A binder for this site on the 8-oxo-dGTP diphosphatase from Chloroflexota had to deal with mixed chemistry: aromatic and aliphatic side chains lay among arginines and acidic groups, across both strands and loops. Covering the nonpolar surface meant also approaching charges, which are costly to strip of water unless they find a partner.

The target sequence: MGRADQGNVAGRWAVIPRVLCFLFRGDQVLLLQRSPERKIFPGRYNGLGGHVEPGEDLRTAARRELAEEAGIPVEALRLAGLITVDTGTSPGVLVAVFVGETSGEPTRSTPEGTLVWMPISQVLELPVVEDFPVLWPRVLRFRETGELFFLSYAYDAQDHLIFQEG

The starting nanobody (VHH): QVQLVESGGGMVQPGGSLRLSCAASGFTISRSAISWVRRAPGKGPEWVSTIYANRGDTSYAESVEGRFTISRDNAKNTLYLQMNSLKPEDTALYYCAKTRAVLEIVLRVYWGQGTQVTVSS

The predicted pose of the binder on its target:
């Protein structure tokens, strides 16, 4: 009765849950430069994060990813928004975006890439991931005002990323 | 669907020049980051150069900087690699590649089939 009653029905659109964390120290944000496919290509910058594991809530997953990738103290870790990603197939992706504050430094490195502190004003000048120009202003607004955001990503017929906001 | 077709390879003497082309279809080349990657005999893939979306900023591997120039023609949806002052160590199969990096997820890498460049006396 219990777990079988949770409505897990074949053919329904499913999502893989992930977390994405932007950790701030004054006027700087901690970014991770990642390289796709065995580090052949130059890296792209984004926040820290990864997959949610079975048994975790979203904030627990976010804390675990920050500890694993940076080992850095966090004063607060607040949910800033949610993103659904429709890739044209199932499963899609659900991303919970978090904002945190710190006065410390990373105590660990990660094999996934290189950690860098970047002045907030210079972030969009970096080779960032494709959606970053849409996401970044909303992350900054949340940090200032607490206004949550809800985004939906999809792809058009020319494989271009398109966005909608709820 | 995304397709990439390379051409322009061939045999050339050291010090010579070649221009490679990569005809893209199924996406708008100016709205993607597109790279050249090469694979020398018996070696793994080595990144050569990237031109980024929109503004078209470029970057190069140290081994080719100053000798190779990446460019694109948006009207023809085609990527180019101008290779000057070629050396025997530039001998390789050259591929163009499109990557997607959305959020932190690399959703796909699209590869062409490659074009052979051989630099020898």
């Amino acid at each position: 009765m219990g777990r079988a009653d949770q409505g897990n029905v074949a053919g329904r659109w499913a999502v893989i849950p992930r977390v994405l964390c932007f950790l701030f120290r004054g006027d700087q944000v901690l970014l991770l430069q990642r390289s796709p496919e065995r580090k052949i290509f130059p890296g792209r910058y984004n926040g820290l994060g990864g997959h949610v594991e079975p048994g975790e809530d979203l904030r627990t997953a976010a804390r675990r990813e920050l500890a694993e990738e940076a080992g850095i103290p966090v004063e607060a870790l607040r949910l800033a928004g949610l993103i659904t990603v429709d890739t044209g197939t199932s499963p899609g992706v659900l991303v919970a975006v978090f904002v945190g504050e710190t006065s410390g430094e990373p105590t660990r490195s990660t094999p996934e890439g290189t950690l860098v502190w970047m002045p907030i004003s210079q972030v969009l000048e970096l080779p960032v991931v494709e959606d970053f120009p849409v996401l970044w202003p909303r992350v900054l607004r949340f940090r200032e005002t607490g206004e949550l955001f809800f985004l939906s990503y999809a792809y058009d017929a020319q494989d271009h990323l398109i966005f909608q906001e709820g | 669907q995304v397709q990439l077709v390379e051409s322009g390879g061939g045999m050339v003497q050291p010090g010579g020049s070649l221009r490679l082309s990569c005809a893209a279809s199924g996406f708008t080349i100016s709205r993607s980051a597109i790279s050249w990657v090469r694979r020398a005999p018996g070696k793994g893939p080595e990144w050569v150069s990237t031109i980024y979306a929109n503004r078209g900023d470029t970057s190069y591997a140290e081994s080719v900087e100053g000798r190779f120039t990446i460019s694109r023609d948006n009207a023809k949806n085609t990527l180019y690699l101008q290779m000057n002052s070629l050396k025997p160590e530039d001998t390789a199969l050259y591929y163009c590649a499109k990557t997607r990096a959305v959020l932190e997820i690399v959703l796909r890498v699209y590869w062409g089939q490659g074009t052979q460049v051989t630099v020898s006396s």

All structures and outcomes here were computed, and none was measured in an experiment. Residues are numbered sequentially along each chain, without an antibody numbering scheme. Every substitution was made in the binder, on the running best, which at first was the starting nanobody.

Ala97→Phe underperformed the starting nanobody in silico by a wide margin. The alanine, at the base of CDR3, had rested against the target's Phe41, and the variant could not be placed on the target with confidence. A second aromatic ring probably had no room where a methyl group had fitted.

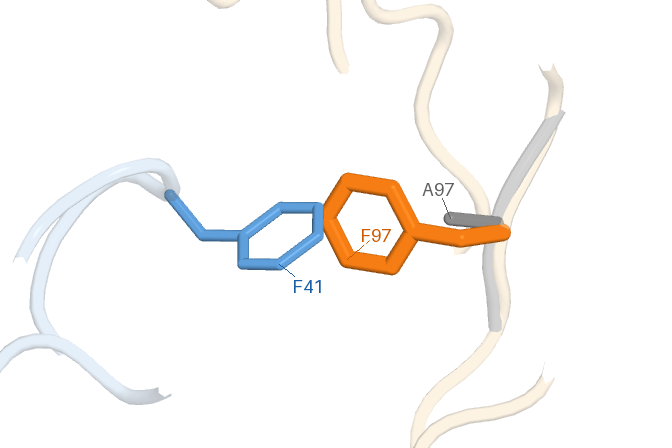
Ala97→Phe is overlaid on the earlier pose beside target Phe41, with the old side chain gray, the new one orange and the target blue, as in all close-ups. Dashes in these pictures mark polar contacts in a single prediction; only those that persist from model to model count as bonds in the text.

Arg100→Gly + Leu107→Gly was computed to be strongly unfavorable. In CDR3, Arg100 had formed salt bridges with target Glu130 and Asp159, and both replaced residues had leaned on target Tyr155. No reliable pose emerged without them. Lost contacts and a floppier loop were both plausible causes, and the two substitutions could not be judged separately.

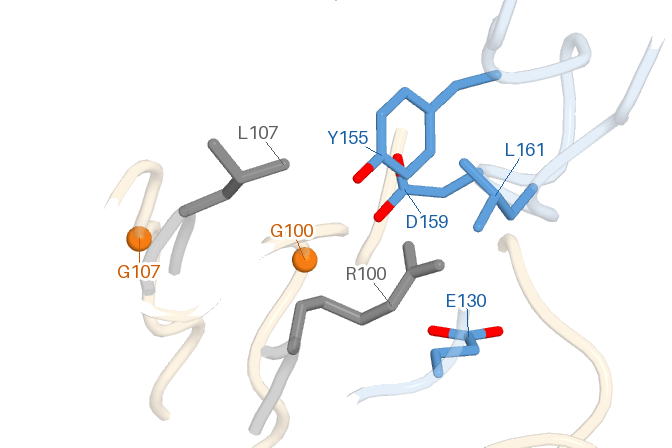
Arg100→Gly + Leu107→Gly is shown with target Glu130, Tyr155, Asp159 and Leu161.

The design carrying Leu103→His underperformed in silico. This CDR3 leucine had nestled against target Val95, Asp131 and Tyr153, while its backbone hydrogen-bonded to Asn46 and Asp131. Histidine left the binding mode uncertain, perhaps because a flat, polar ring suited this largely nonpolar spot poorly.

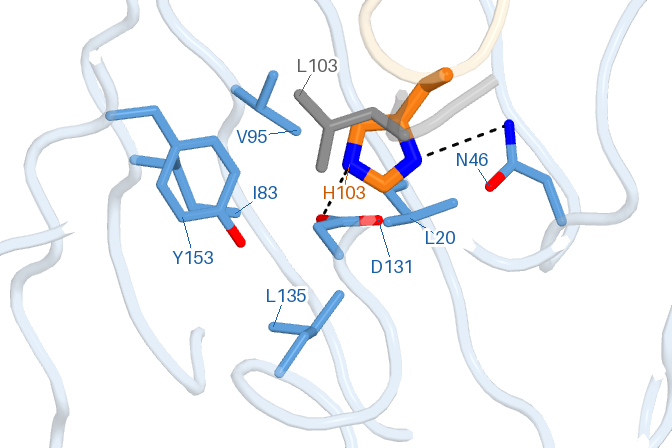
Leu103→His is shown among target residues including Asn46, Val95, Asp131 and Tyr153.

In CDR1, Gly26→Asp was computed to be unfavorable. The glycine had only grazed target Gln158 and Asp159, and the variant gave no dependable model of the complex. Such marginal contacts did not explain the result.

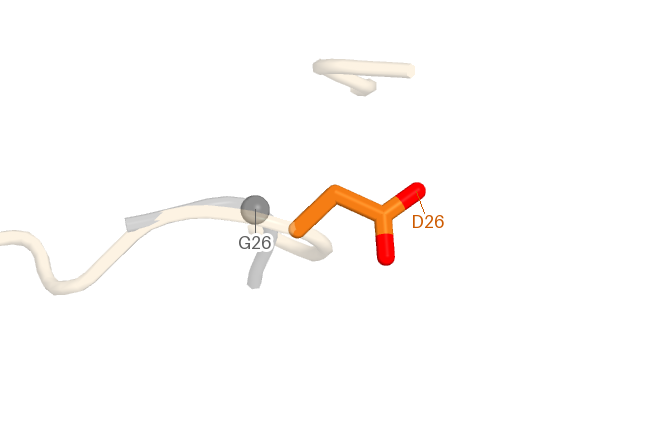
Gly26→Asp is shown alone, with no target residue near enough to draw.

Glu104→Gly outperformed the starting nanobody in silico and became the running best. The CDR3 glutamate had made salt bridges with target Arg18 and Arg34 and a hydrogen bond to the backbone of Gly50, whereas glycine merely brushed Arg34, Asn46 and Val129. Nearby, binder Arg100 gained a hydrogen bond to the backbone of target Thr87, and binder Val102 traded target Glu130 for Val85, although binder Trp111 lost touch with target Phe41. Removing the side chain may have let the loop settle better, and the salt bridges may never have repaid the cost of burying a charge.

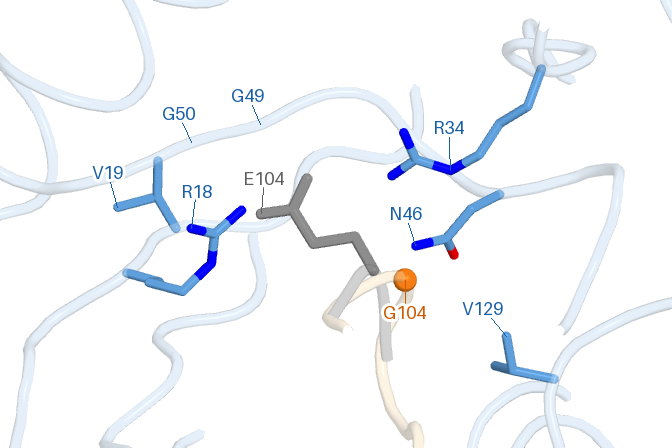
Glu104→Gly is shown with target residues including Arg18, Arg34, Asn46, Gly50 and Val129.

With Gly104 carried forward, Lys98→His was computed to be highly unfavorable. The CDR3 lysine had lain along target Asp159 and formed a salt bridge with it, while histidine offered only a hydrogen bond. Being shorter and mostly neutral, it probably lacked the reach and charge that suited this carboxylate.

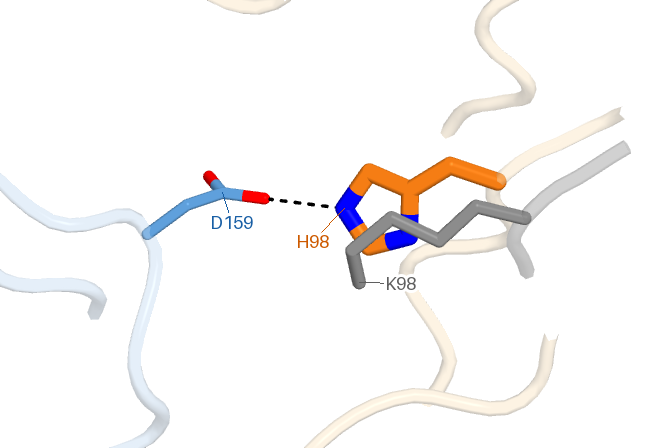
Lys98→His is shown next to target Asp159.

Val102→His fell far short of the running best in silico. The valine, in the middle of CDR3, had fitted among target Val85, Asp131, Tyr153 and Leu161, and the histidine variant found no convincing placement. This suggested a space too confined for the ring.

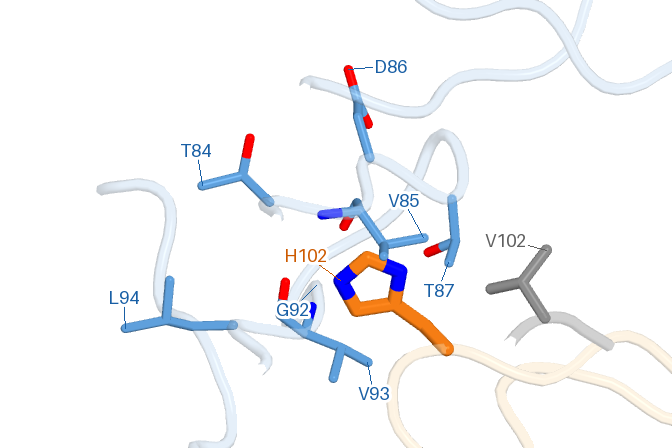
Val102→His is superimposed on the earlier pose, with target residues including Val85, Thr87 and Val93.

For Ile105→Asp, the computed effect was strongly unfavorable. The CDR3 isoleucine had pressed against target Arg18, and although aspartate might in principle pair with an arginine, no trustworthy pose resulted. The arginine seemed to serve here as a surface for a sizeable hydrocarbon side chain to lie on.

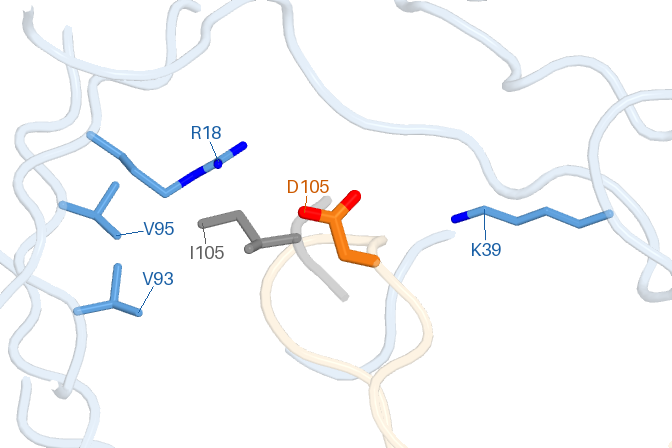
Ile105→Asp is shown with target Arg18, Lys39, Val93 and Val95.

Ala33→Asp, in CDR1, underperformed heavily in silico. Alanine had made no consistent contact, and aspartate added a salt bridge with target Arg44, while binder Thr50 reached target Pro42. However, binder Thr28 lost its hydrogen bond to target His160, and binder Val102 lost contact with target Asp131. The new ion pair may have come at the price of a poorer fit elsewhere.

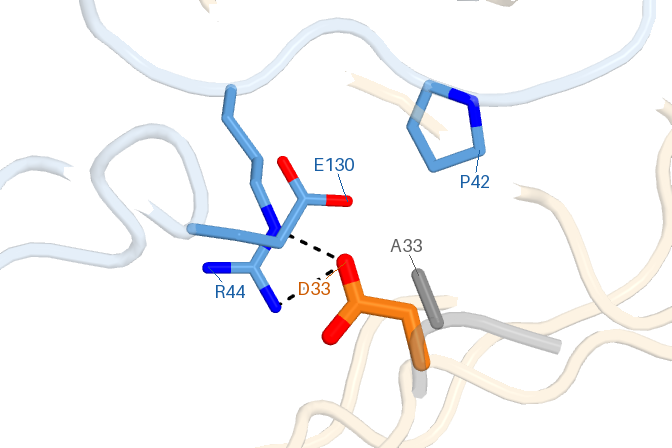
Ala33→Asp is shown with target Pro42, Arg44 and Glu130.

Asp57→Ile was computed to be favorable, and it joined Gly104 in the running best. The CDR2 aspartate had only skimmed target Pro127, and isoleucine extended that light contact to Glu125 and Leu126. Binder Asn54 and Lys98 gained hydrogen bonds to the backbones of target Leu126 and Asp159, respectively, and binder Ala101 met target Val129, while binder Arg55 lost its bond to the backbone of target Glu125. A nonpolar side chain plausibly suited this stretch better than a carboxylate close to another acid.

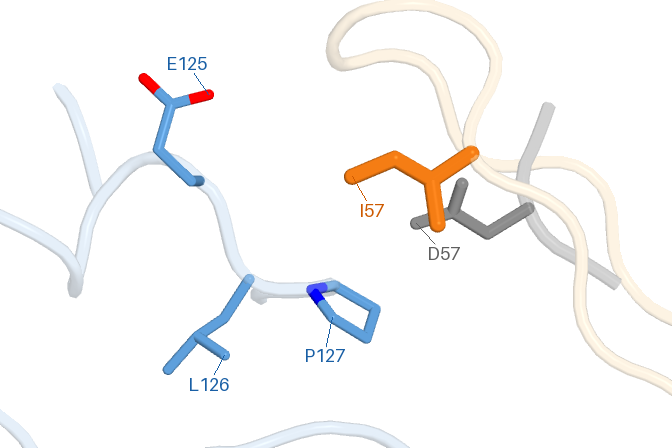
Asp57→Ile is shown alongside target Glu125, Leu126 and Pro127.

The design with Gly26→Glu + Ala33→Thr outperformed the running best in silico, and both CDR1 substitutions were kept. Position 26 stayed at the fringe of target Ala157 and Gln158, and the faint contact of position 33 moved from target Arg44 to Glu130. Binder Asn54 and Ile57 settled against target Val128 and Leu126, respectively, while binder Thr99 lost a hydrogen bond to target Arg44. The benefit appeared indirect and could not be assigned to either substitution alone.

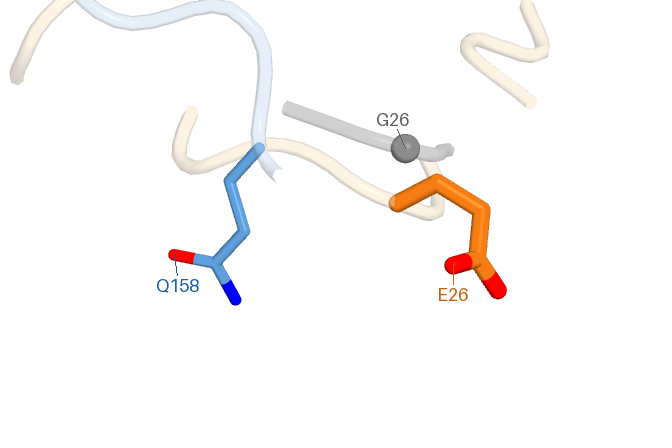
Gly26→Glu is shown near target Gln158.

Val102→Arg was computed to be very unfavorable. Where valine had sat among target Val85, Asp131, Tyr153 and Leu161, arginine yielded no credible arrangement. Its length and the cost of burying its charge probably outweighed any attraction to the aspartate.

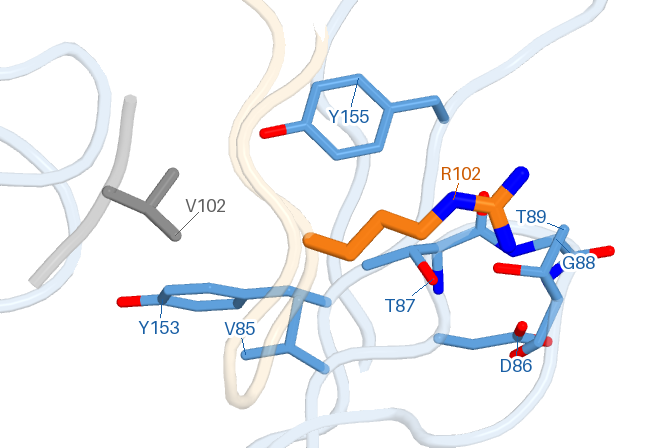
Val102→Arg is laid over the earlier pose, with target residues including Val85, Asp86, Tyr153 and Tyr155.

At the same position, Val102→Tyr underperformed by a large margin in silico. Tyrosine kept contact with target Val85 and reached Val93, but gave up Asp131, Tyr153 and Leu161. Contacts shifted farther away too, with binder Arg31 exchanging its hydrogen bond to target His160 for one to the backbone of Leu161. Like histidine and arginine, tyrosine was apparently too large for the place valine occupied.

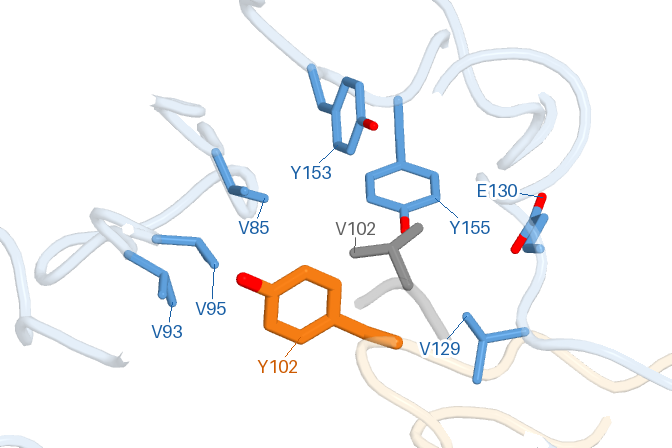
Val102→Tyr is shown with target residues including Val85, Val93, Val95 and Tyr153.

Val109→Trp was computed to be roughly neutral and was not carried forward. Valine, late in CDR3, had touched target Phe41, and tryptophan covered Ile40 as well, while binder Asn54 lost contact with target Val128. There seemed to be room for a large ring here, but no net reward for it.

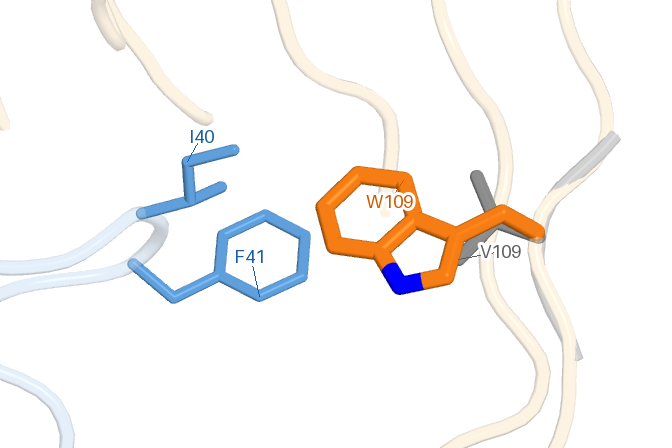
Val109→Trp is shown beside target Ile40 and Phe41.

With Ile105→Val, the design underperformed the running best in silico. Valine still lay against target Arg18, but binder Leu107 parted from target Tyr155, and binder Asn54 from target Val128. The extra carbon of isoleucine may have helped hold CDR3 in position, so that nonpolar character alone was not enough.

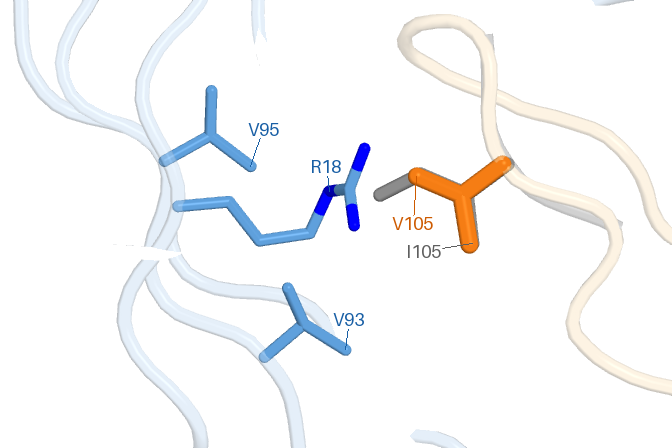
Ile105→Val is shown with target Arg18, Val93 and Val95.

Gly104→Ile was computed to be severely unfavorable. Glycine had made only glancing contact with target Arg34, Asn46 and Val129, and the isoleucine variant had no well-defined pose. Since both a charged and a nonpolar side chain ranked below glycine, the position probably called for small size or backbone freedom.

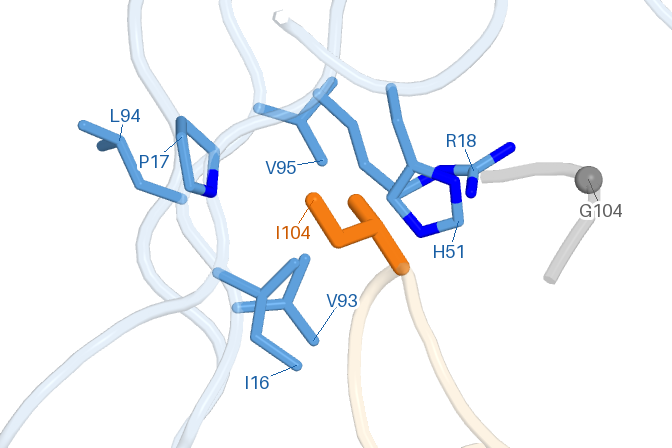
Gly104→Ile is overlaid on the earlier pose, with target residues including Arg18, His51, Val93 and Val95.

The best design overall carried Gly26→Glu + Ala33→Thr + Asp57→Ile + Glu104→Gly. It far outperformed the starting nanobody in silico, and its interface was predicted with moderate confidence.

Its sequence: QVQLVESGGGMVQPGGSLRLSCAASEFTISRSTISWVRRAPGKGPEWVSTIYANRGITSYAESVEGRFTISRDNAKNTLYLQMNSLKPEDTALYYCAKTRAVLGIVLRVYWGQGTQVTVSS

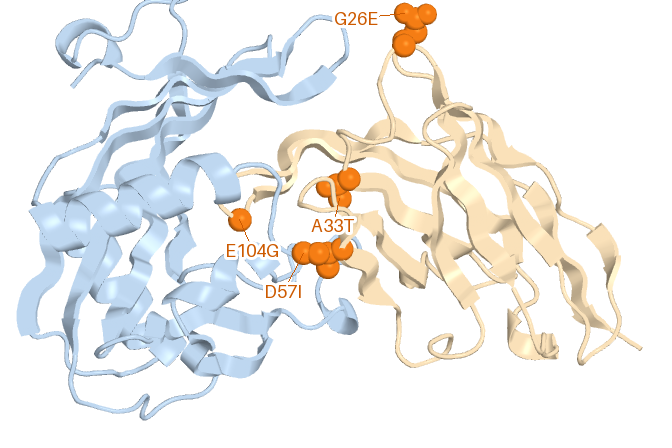
The whole final complex is shown with the target pale blue, the binder pale orange and the side chains that differ from the start as orange spheres.

The predictions favored an interface carried mainly by CDR3, with aliphatic side chains matched in size to the target's strands. These were a compact Val102 against target Val85, Tyr153 and Leu161, Leu103 against target Leu20, Ile83 and Val95, and Ile105 on target Arg18, with glycine at binder position 104. They also favored keeping positively charged Lys98 and Arg100 facing target Asp159, and Leu107 on target Tyr155, although the latter two binder residues were tested only together.

Around target Phe41, the models preferred a small residue at binder position 97 and accepted either valine or tryptophan at 109. At the rim, they favored the binder's nonpolar Ile57 beside target Glu125 to Pro127, and its Glu26 and Thr33 as a pair. For predicted binding, the changes to avoid in the binder were bulk at 97, 102 or 104, histidine at 98 or 103, a shorter or acidic side chain at 105, and aspartate at 26 or 33. Salt bridges to the target's arginines were a poor guide, since the designs that made them from binder positions 33 and 104 ranked below their counterparts with alanine and glycine there.